Biochemist: How does a nanobody grip a surface where lysines and arginines mingle with acidic groups and exposed hydrophobic side chains? The target is the Arabidopsis mitochondrial RNA helicase DExH16, or SUV3.

Target sequence: LVEDILKVTGDDVEVHTYERLSPLVPLKVPVSSVSSIKTGDCLVTFSRKDIYAYKKTIERAGKHLCSVVYGSLPPETRTAQATRFNDETNDFDVLVASDAIGMGLNLNISRIIFSTLQKYDGSETRDLTVSEIKQIAGRAGRFQSKFPIGEVTCLHKEDLPLLHSSLKSPSPILERAGLFPTFDLLS

Starting nanobody: DVQLVESGGGLVQPGGSLRLSCAASGFTFSEYAVGWFRQAPGKEREFIGAISWSGYDTYYAVSEKGRFTISRDNSKNTLYLQMNSLRPEDTAVYYCAAGEYSDTFDFEYDYWGQGTLVTVSS

Predicted structure:
């Protein structure tokens, strides 16, 4: 049905190795309610169905509009969504995204919010790895950006221990194609 | 009983315009993203564009940007496609589709119309 349209294979993968220059603050309080969503938030989930479900839920509360980013979006659409999220002049000030936010996009994210720390990997539902958690959380805050200090938390209180322990763990060996943030944990 | 019924197709000369409508019934239209597809003879079905449940987001295939405009009227349960500067290559059966999510590139559209034929020829 969609095989002949916008099959996006042109992910712009930027291969860098660097140390994180901006602080990342793991929060002790979850975002338990849509009413606690703020400008600059990125809610991370791991299915396209959930991305649009959360987008609808957030927008129905009437305070924010959401841009979306995930890996199967066409490249031009993905860029337009990122540009709209970064643009301070409109109401699309919240992002709902998959783990595809890690590479090739300039996103001014203030706070990463994990909707869950589990994902379906094509065969089973499993916990995110430490590396996955660090890569996603590291997208909050950027040196010389609108949000130089990044925050990270979860929707659910039950996920906070795993988030916090993961952020304290050492990063695995760097790969040529990966971005591995390094940071000091602030609590 | 769910129905999506396209209308507005017909014969038009190159350079002309048509407005297609898709009337929805049997489901809560305002909760669904809706989109347009087309299929020319001997070709695969092709995505044209889509619009989110609220109408705030629109998505278009790159090749159709600037000539086609998608809109919706939730009070009338109707999706529209305004097609301008039509070319013979636009000759196809045009289908509307509705899905619970705003993801216009997902294979998970729940409902499809029967199609309306657009022929662009002199």
């Amino acid at each position: 049905l969609v095989e002949d349209i916008l099959k996006v294979t042109g992910d712009d993968v930027e291969v860098h190795t660097y140390e994180r220059l901006s602080p990342l603050v793991p929060l002790k309080v979850p975002v338990s309610s849509v009413s606690s969503i703020k400008t600059g938030d990125c809610l991370v989930t791991f299915s396209r169905k959930d991305i649009y479900a959360y987008k609808k839920t957030i927008e129905r509360a009437g305070k924010h509009l959401c841009s979306v980013v995930y890996g199967s979006l066409p490249p031009e659409t993905r860029t337009a969504q990122a540009t709209r999220f970064n643009d301070e002049t409109n109401d699309f000030d919240v992002l709902v995204a998959s783990d595809a936010i890690g590479m090739g996009l300039n996103l001014n994210i203030s706070r990463i919010i994990f909707s869950t720390l589990q994902k379906y990997d094509g065969s089973e539902t499993r916990d995110l790895t430490v590396s996955e958690i660090k890569q996603i959380a590291g997208r909050a805050g950027r040196f010389q950006s609108k949000f130089p200090i990044g925050e990270v938390t979860c929707l659910h209180k039950e996920d906070l221990p795993l988030l916090h322990s993961s952020l304290k763990s050492p990063s695995p060996i760097l790969e040529r194609a990966g971005l591995f943030p390094t940071f000091d944990l602030l609590s | 009983d769910v129905q999506l019924v396209e209308s507005g197709g017909g014969l038009v000369q190159p350079g002309g315009s048509l407005r297609l409508s898709c009337a929805a019934s049997g489901f809560t239209f305002s909760e669904y993203a809706v989109g347009w597809f087309r299929q020319a003879p001997g070709k695969e079905r092709e995505f044209i564009g889509a619009i989110s449940w609220s109408g705030y987001d629109t998505y278009y295939a790159v090749s159709e940007k600037g000539r086609f405009t998608i809109s919706r009227d939730n009070s009338k349960n109707t999706l529209y496609l305004q097609m301008n500067s039509l070319r013979p290559e636009d000759t196809a059966v045009y289908y509307c589709a509705a899905g619970e999510y705003s993801d216009t590139f997902d294979f998970e559209y729940d409902y499809w119309g029967q199609g309306t034929l657009v022929t662009v020829s002199s």

Structural biologist: Burying a charge costs hydration, so shape and charge both matter. Every structure and binding outcome we discuss is computed, not measured. Numbering runs sequentially along each chain, without an antibody scheme.

Biochemist: The starting nanobody is our first baseline. Is its Ser52Asp + Phe105Leu variant at least as good?

Structural biologist: No, it is predicted to fall short. Originally, binder Phe105 in CDR3 rests against target Leu73 and Pro74, while Ser52 in CDR2 has no stable partner. The variant cannot be placed reliably, so contacts cannot assign the blame.

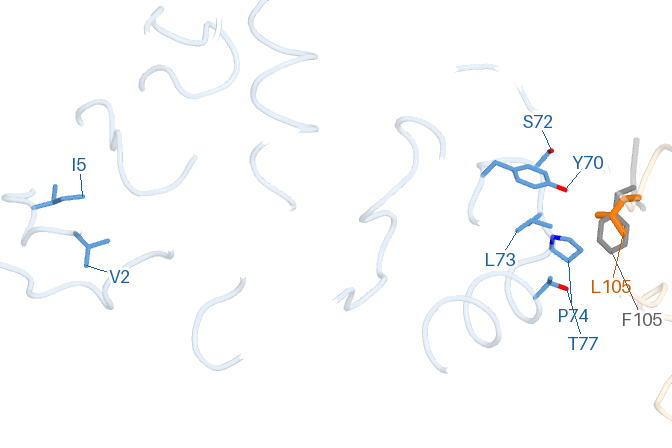
Phe105Leu near target Leu73 and Pro74, with the old side chain gray, the new orange and target residues blue. Dashes in these pictures mark polar contacts in a single prediction; only those that persist from model to model count as bonds in the text.

Biochemist: What is the expected effect of Ala33Glu + Tyr59Trp + Thr104Tyr + Phe105Leu + Tyr109Ser?

Structural biologist: It should enhance binding, and becomes the baseline. The nanobody shifts. Its Tyr104 meets target Leu73 and Thr77 and hydrogen-bonds to Gln81, where threonine held nothing, and its Leu105 moves onto target Arg48. The other three make little contact, but no mutation can take sole credit.

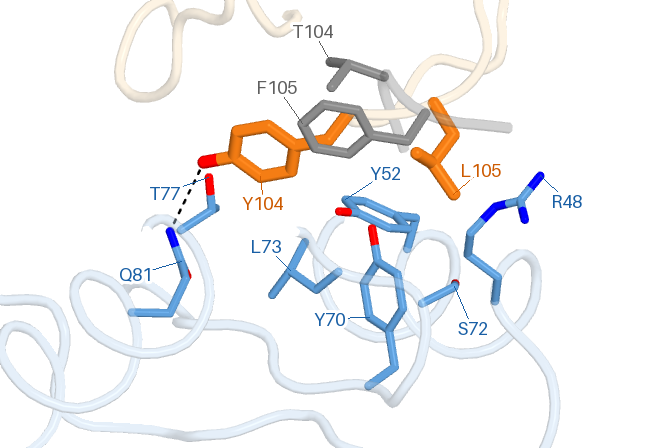
Phe105Leu and Thr104Tyr with target Arg48, Leu73, Thr77 and Gln81.

Biochemist: Does binding rise after Ser52Tyr + Ser54His?

Structural biologist: No, predicted binding stays about flat, so the baseline stands. The new tyrosine lies against target Tyr52 and Lys55, and the histidine hydrogen-bonds to target Glu59. Lost CDR3 contacts may offset those gains.

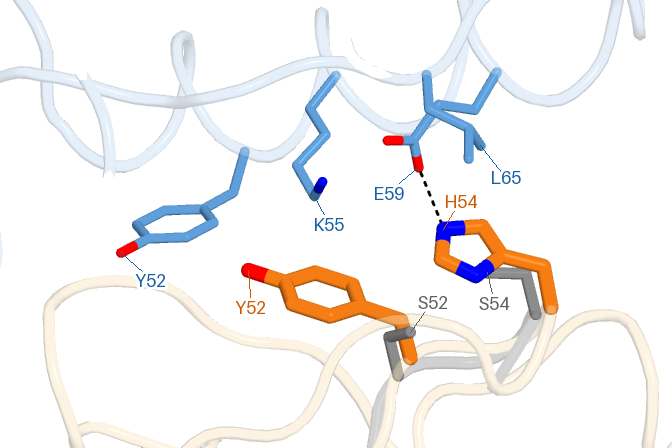
Ser54His and Ser52Tyr with target Tyr52, Lys55, Glu59 and Leu65.

Biochemist: Does Glu33Asp + Tyr56His + Ser109Tyr match the baseline?

Structural biologist: No, its modelled binding is weaker. Binder Asp33 gains a salt bridge to target Lys56, the histidine keeps tyrosine's contact with target Leu65, and position 109 stays unengaged. However, binder Tyr101 leaves target Lys49 and Tyr52, which may contribute.

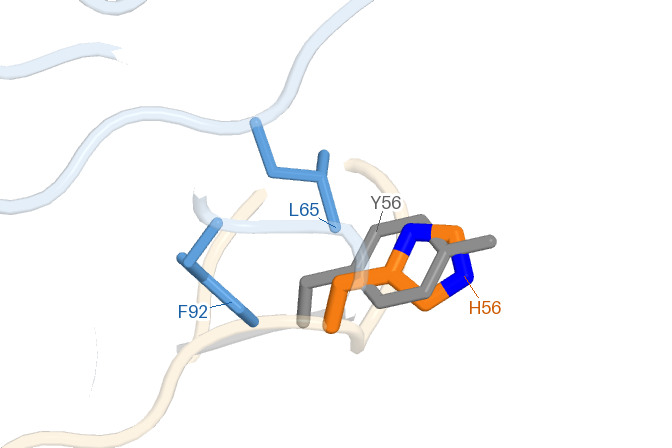
Tyr56His with target Leu65 and Phe92.

Biochemist: What should Ser102Pro do?

Structural biologist: It is expected to diminish binding sharply. Proline engages target Tyr52, which serine only grazes, but binder Asp106 and Glu108 lose their salt bridges to target Arg48 and Lys49. Its ring may constrain CDR3 unfavorably.

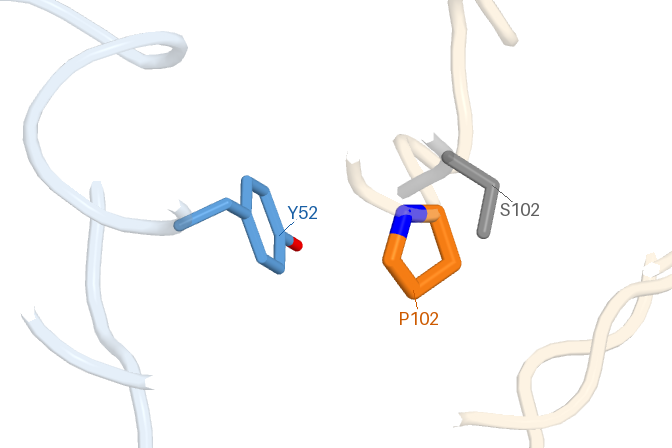
Ser102Pro with target Tyr52.

Biochemist: Does Asp103Tyr raise binding?

Structural biologist: No, the prediction is roughly level, and aspartate stays. Tyrosine trades a salt bridge with target Arg48 for packing against Lys49, while still touching target Tyr52, apparently an even exchange.

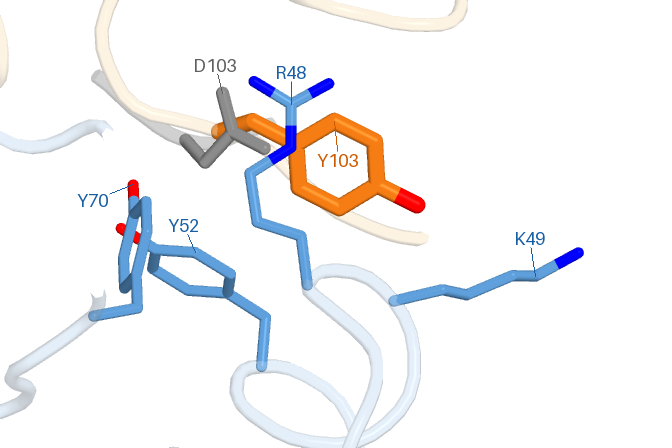
Asp103Tyr with target Arg48, Lys49 and Tyr52.

Biochemist: Is Tyr56Arg at least as good as the baseline?

Structural biologist: Yes, it is predicted to surpass it, and carries forward. Arginine preserves the contact with target Leu65 and adds a salt bridge to Asp91. A long hydrocarbon stem with a charged tip plausibly suits both partners.

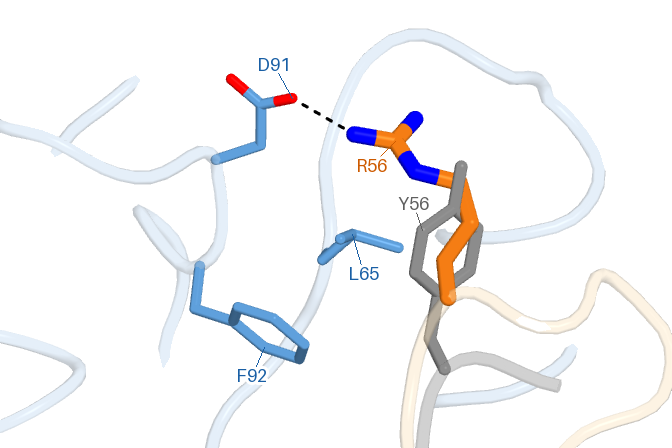
Tyr56Arg with target Leu65, Asp91 and Phe92.

Biochemist: What effect is expected from Arg56Tyr + Asp57Leu?

Structural biologist: Much weaker predicted binding, with no dependable placement. In the baseline, binder Arg56 pairs with target Asp91, and binder Asp57 bridges target Lys55 and Arg84. The previous baseline accommodates tyrosine at 56, which implicates Asp57Leu, probably because leucine cannot compensate those two positive charges.

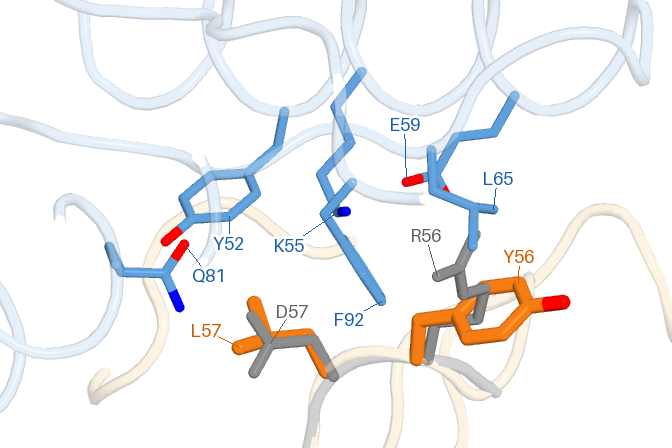
Asp57Leu and Arg56Tyr near target Lys55, Leu65 and Phe92, with the old binder overlaid on the new pose.

Biochemist: Does binding rise with Ser30Asp + Glu33Asp?

Structural biologist: Yes, it rises in the prediction, and both are kept. The contacts don't explain it: neither CDR1 aspartate has a lasting partner, and binder Glu31 loses its bridge to target Arg60. Longer-range attraction to this basic surface is one possibility.

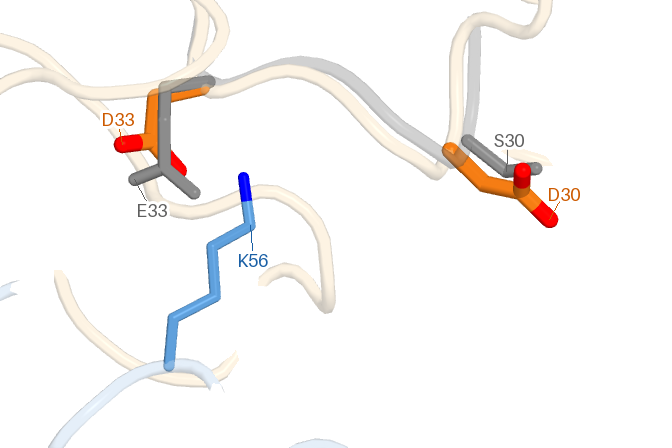
Glu33Asp and Ser30Asp with target Lys56.

Biochemist: Does Ser54His + Gly99Ser hold up against that baseline?

Structural biologist: No, computed binding falls short. Both positions start without partners. Histidine hydrogen-bonds to target Glu59 and the new serine brushes target Lys56, but binder Tyr104 loses its backbone hydrogen bond to target Tyr52 and its contact with Val68, perhaps a greater cost.

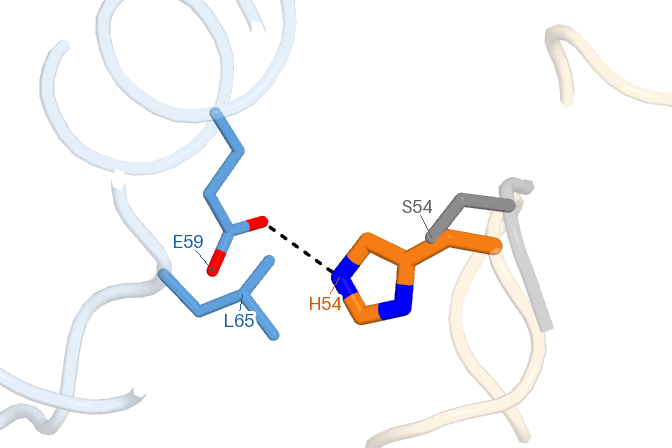
Ser54His with target Glu59 and Leu65.

Biochemist: How should Ser52Tyr + Glu108Gln affect binding?

Structural biologist: Essentially no effect is expected, so neither is kept. Tyrosine adds packing against target Lys55 without evident benefit, and binder position 108 has no steady partner either way.

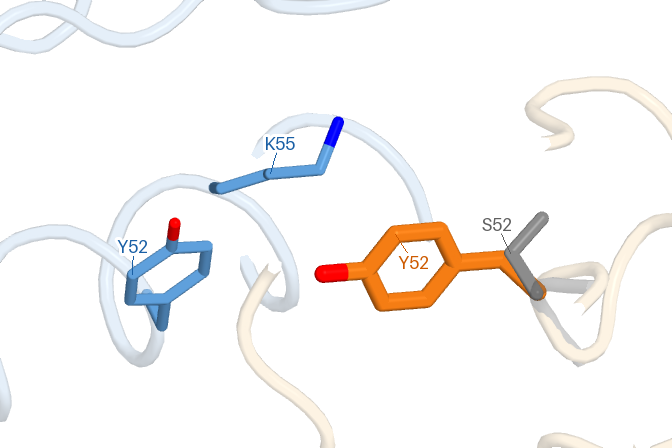
Ser52Tyr with target Tyr52 and Lys55.

Biochemist: Does binding increase after Ser54Tyr?

Structural biologist: No, it is predicted to fall. Unlike serine, tyrosine reaches target Glu59, Leu65 and Phe92 and hydrogen-bonds to Lys55. Meanwhile, binder Asp57 loses its bridge to that lysine, and binder Arg56 leaves target Leu65. The large ring seems to compete with its neighbors.

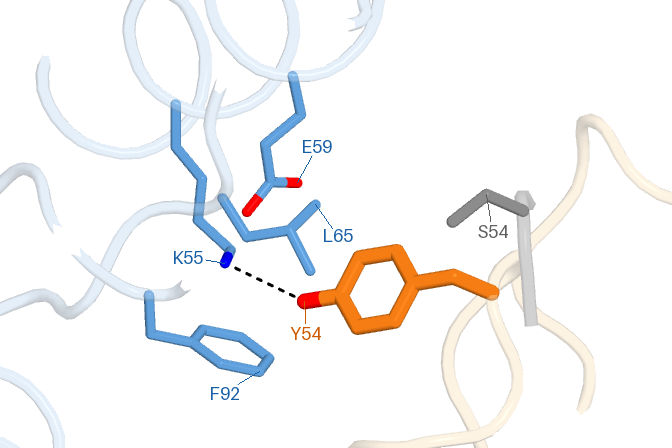
Ser54Tyr with target Lys55, Glu59, Leu65 and Phe92.

Biochemist: Does Gly55Arg + Arg56His clear the bar?

Structural biologist: No, it falls slightly short in the prediction. Binder Arg55 finds no partner, and histidine touches target Leu65 just as arginine does. This baseline shows no bridge to target Asp91 to lose, so the contacts leave the dip unexplained.

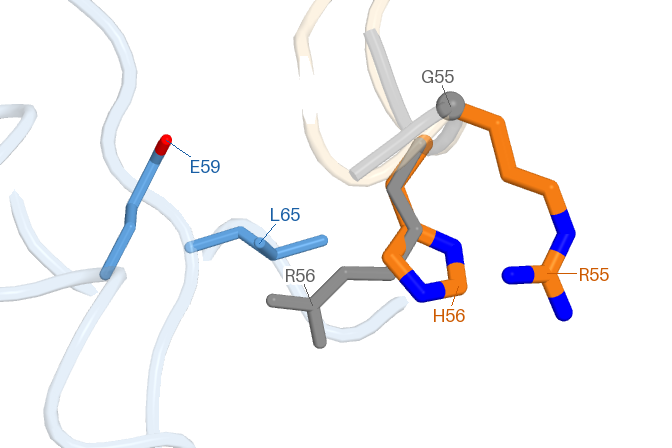
Arg56His and Gly55Arg with target Glu59 and Leu65.

Biochemist: What is expected of Ser52Thr + Ser54His + Glu108Gln?

Structural biologist: About the same predicted binding, so the baseline remains. Histidine again engages target Glu59 and Leu65, while binder positions 52 and 108 stay unengaged. Extra contacts need not mean a better design.

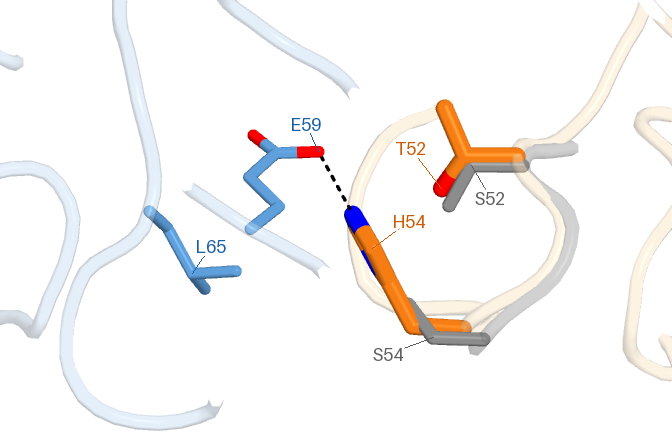
Ser54His and Ser52Thr with target Glu59 and Leu65.

Biochemist: Does binding rise after Ser54His + Val62Lys?

Structural biologist: Yes, modelled binding rises slightly, and this becomes the baseline. Histidine hydrogen-bonds to target Glu59. In the binder's framework, Val62 only skims target Pro74, whereas lysine forms a salt bridge with target Glu76. Earlier variants containing His54 bring no gain, which suggests that lysine helps, though it is never tested alone.

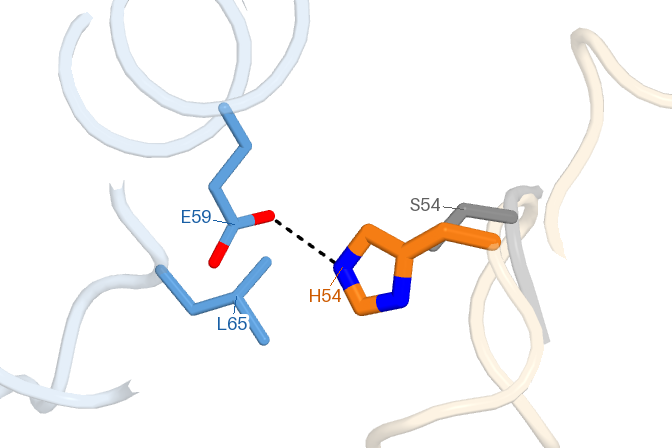
Ser54His with target Glu59 and Leu65.

Biochemist: Is Arg56Lys + Ser102Arg + Tyr104Gly at least as good?

Structural biologist: No, it is predicted to fall far short, and the nanobody shifts. The new lysine retains arginine's partners, but binder Arg102 approaches the similarly charged target Lys49. Glycine removes the ring that lies against target Tyr52, Val68 and Gln81 and hydrogen-bonds to Arg84. Repulsion and lost packing could both contribute.

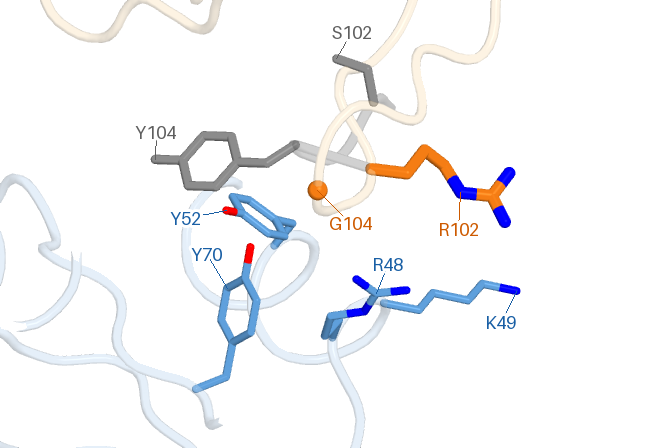
Tyr104Gly and Ser102Arg near target Lys49, Tyr52 and Tyr70, with the old binder overlaid on the new pose.

Biochemist: What should Asp106Arg do to binding?

Structural biologist: It is expected to diminish it greatly. Aspartate only grazes target Arg48 here, but arginine brings positive charge beside target Lys49. Binder Glu31 and Glu100 also lose backbone hydrogen bonds to target Lys56. Charge apparently matters even where direct contact is light.

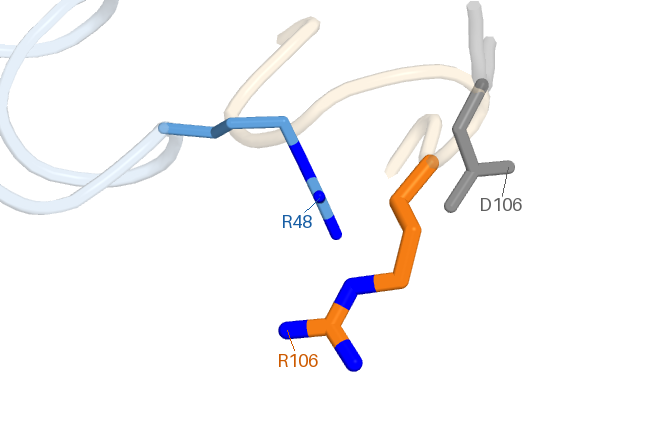
Asp106Arg with target Arg48.

Biochemist: Does Ser52Gln + Lys62Val raise binding?

Structural biologist: No, predicted binding slips slightly. Glutamine gains a hydrogen bond to target Lys55, but valine gives up the bridge to target Glu76, consistent with a modest contribution from binder Lys62.

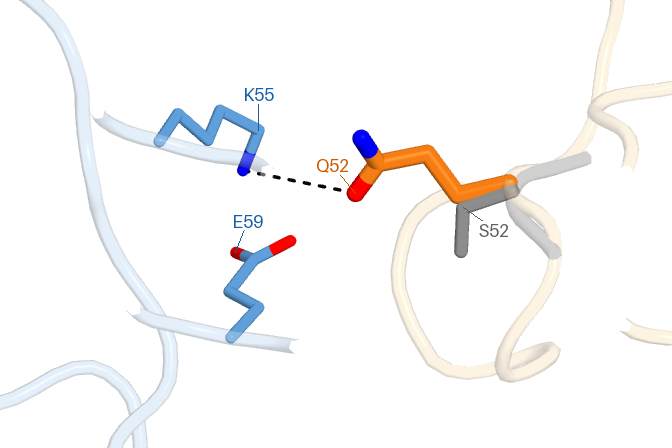
Ser52Gln with target Lys55 and Glu59.

Biochemist: Which design is best overall?

Structural biologist: The baseline established by Ser54His + Val62Lys: DVQLVESGGGLVQPGGSLRLSCAASGFTFDEYDVGWFRQAPGKEREFIGAISWHGRDTWYAKSEKGRFTISRDNSKNTLYLQMNSLRPEDTAVYYCAAGEYSDYLDFESDYWGQGTLVTVSS

Relative to the start, it carries Ser30Asp + Ala33Asp + Ser54His + Tyr56Arg + Tyr59Trp + Val62Lys + Thr104Tyr + Phe105Leu + Tyr109Ser. Its predicted binding is far better, and its interface is modelled with confidence.

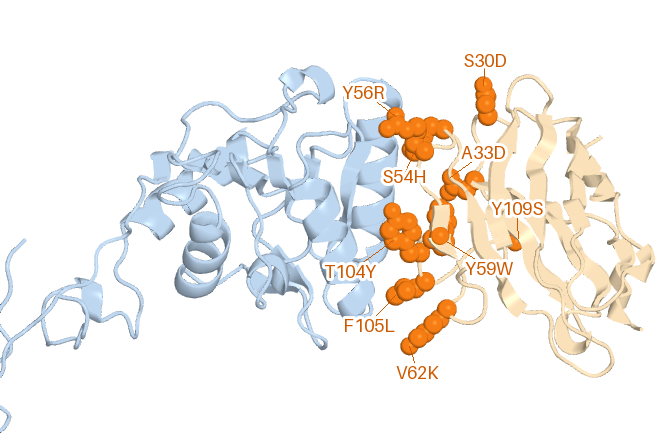
The final complex, with the target pale blue, the binder pale orange and side chains that differ from the start as orange spheres.

Biochemist: So what does this target want from a binder?

Structural biologist: The predictions favor matching charge locally. In CDR2, that means aspartate at 57 between target Lys55 and Arg84, and a long positive side chain at 56 crossing target Leu65 and Phe92 toward Asp91. Binder Trp53 and His54 sit against target Glu59, and a framework lysine at 62 pairs with target Glu76.

In CDR3, they favor tyrosine at 104 against target Tyr52, Val68 and Gln81, with hydrophobic binder Leu105 against target Tyr70, Leu73 and Pro74, although neither is tested alone. Binder position 103 accepts aspartate or tyrosine, and binder Glu31 and Glu100 hold target Lys56 through backbone hydrogen bonds.

They disfavor leucine at binder position 57, tyrosine at 54, proline at 102, and positive charge in CDR3 near target Arg48 and Lys49.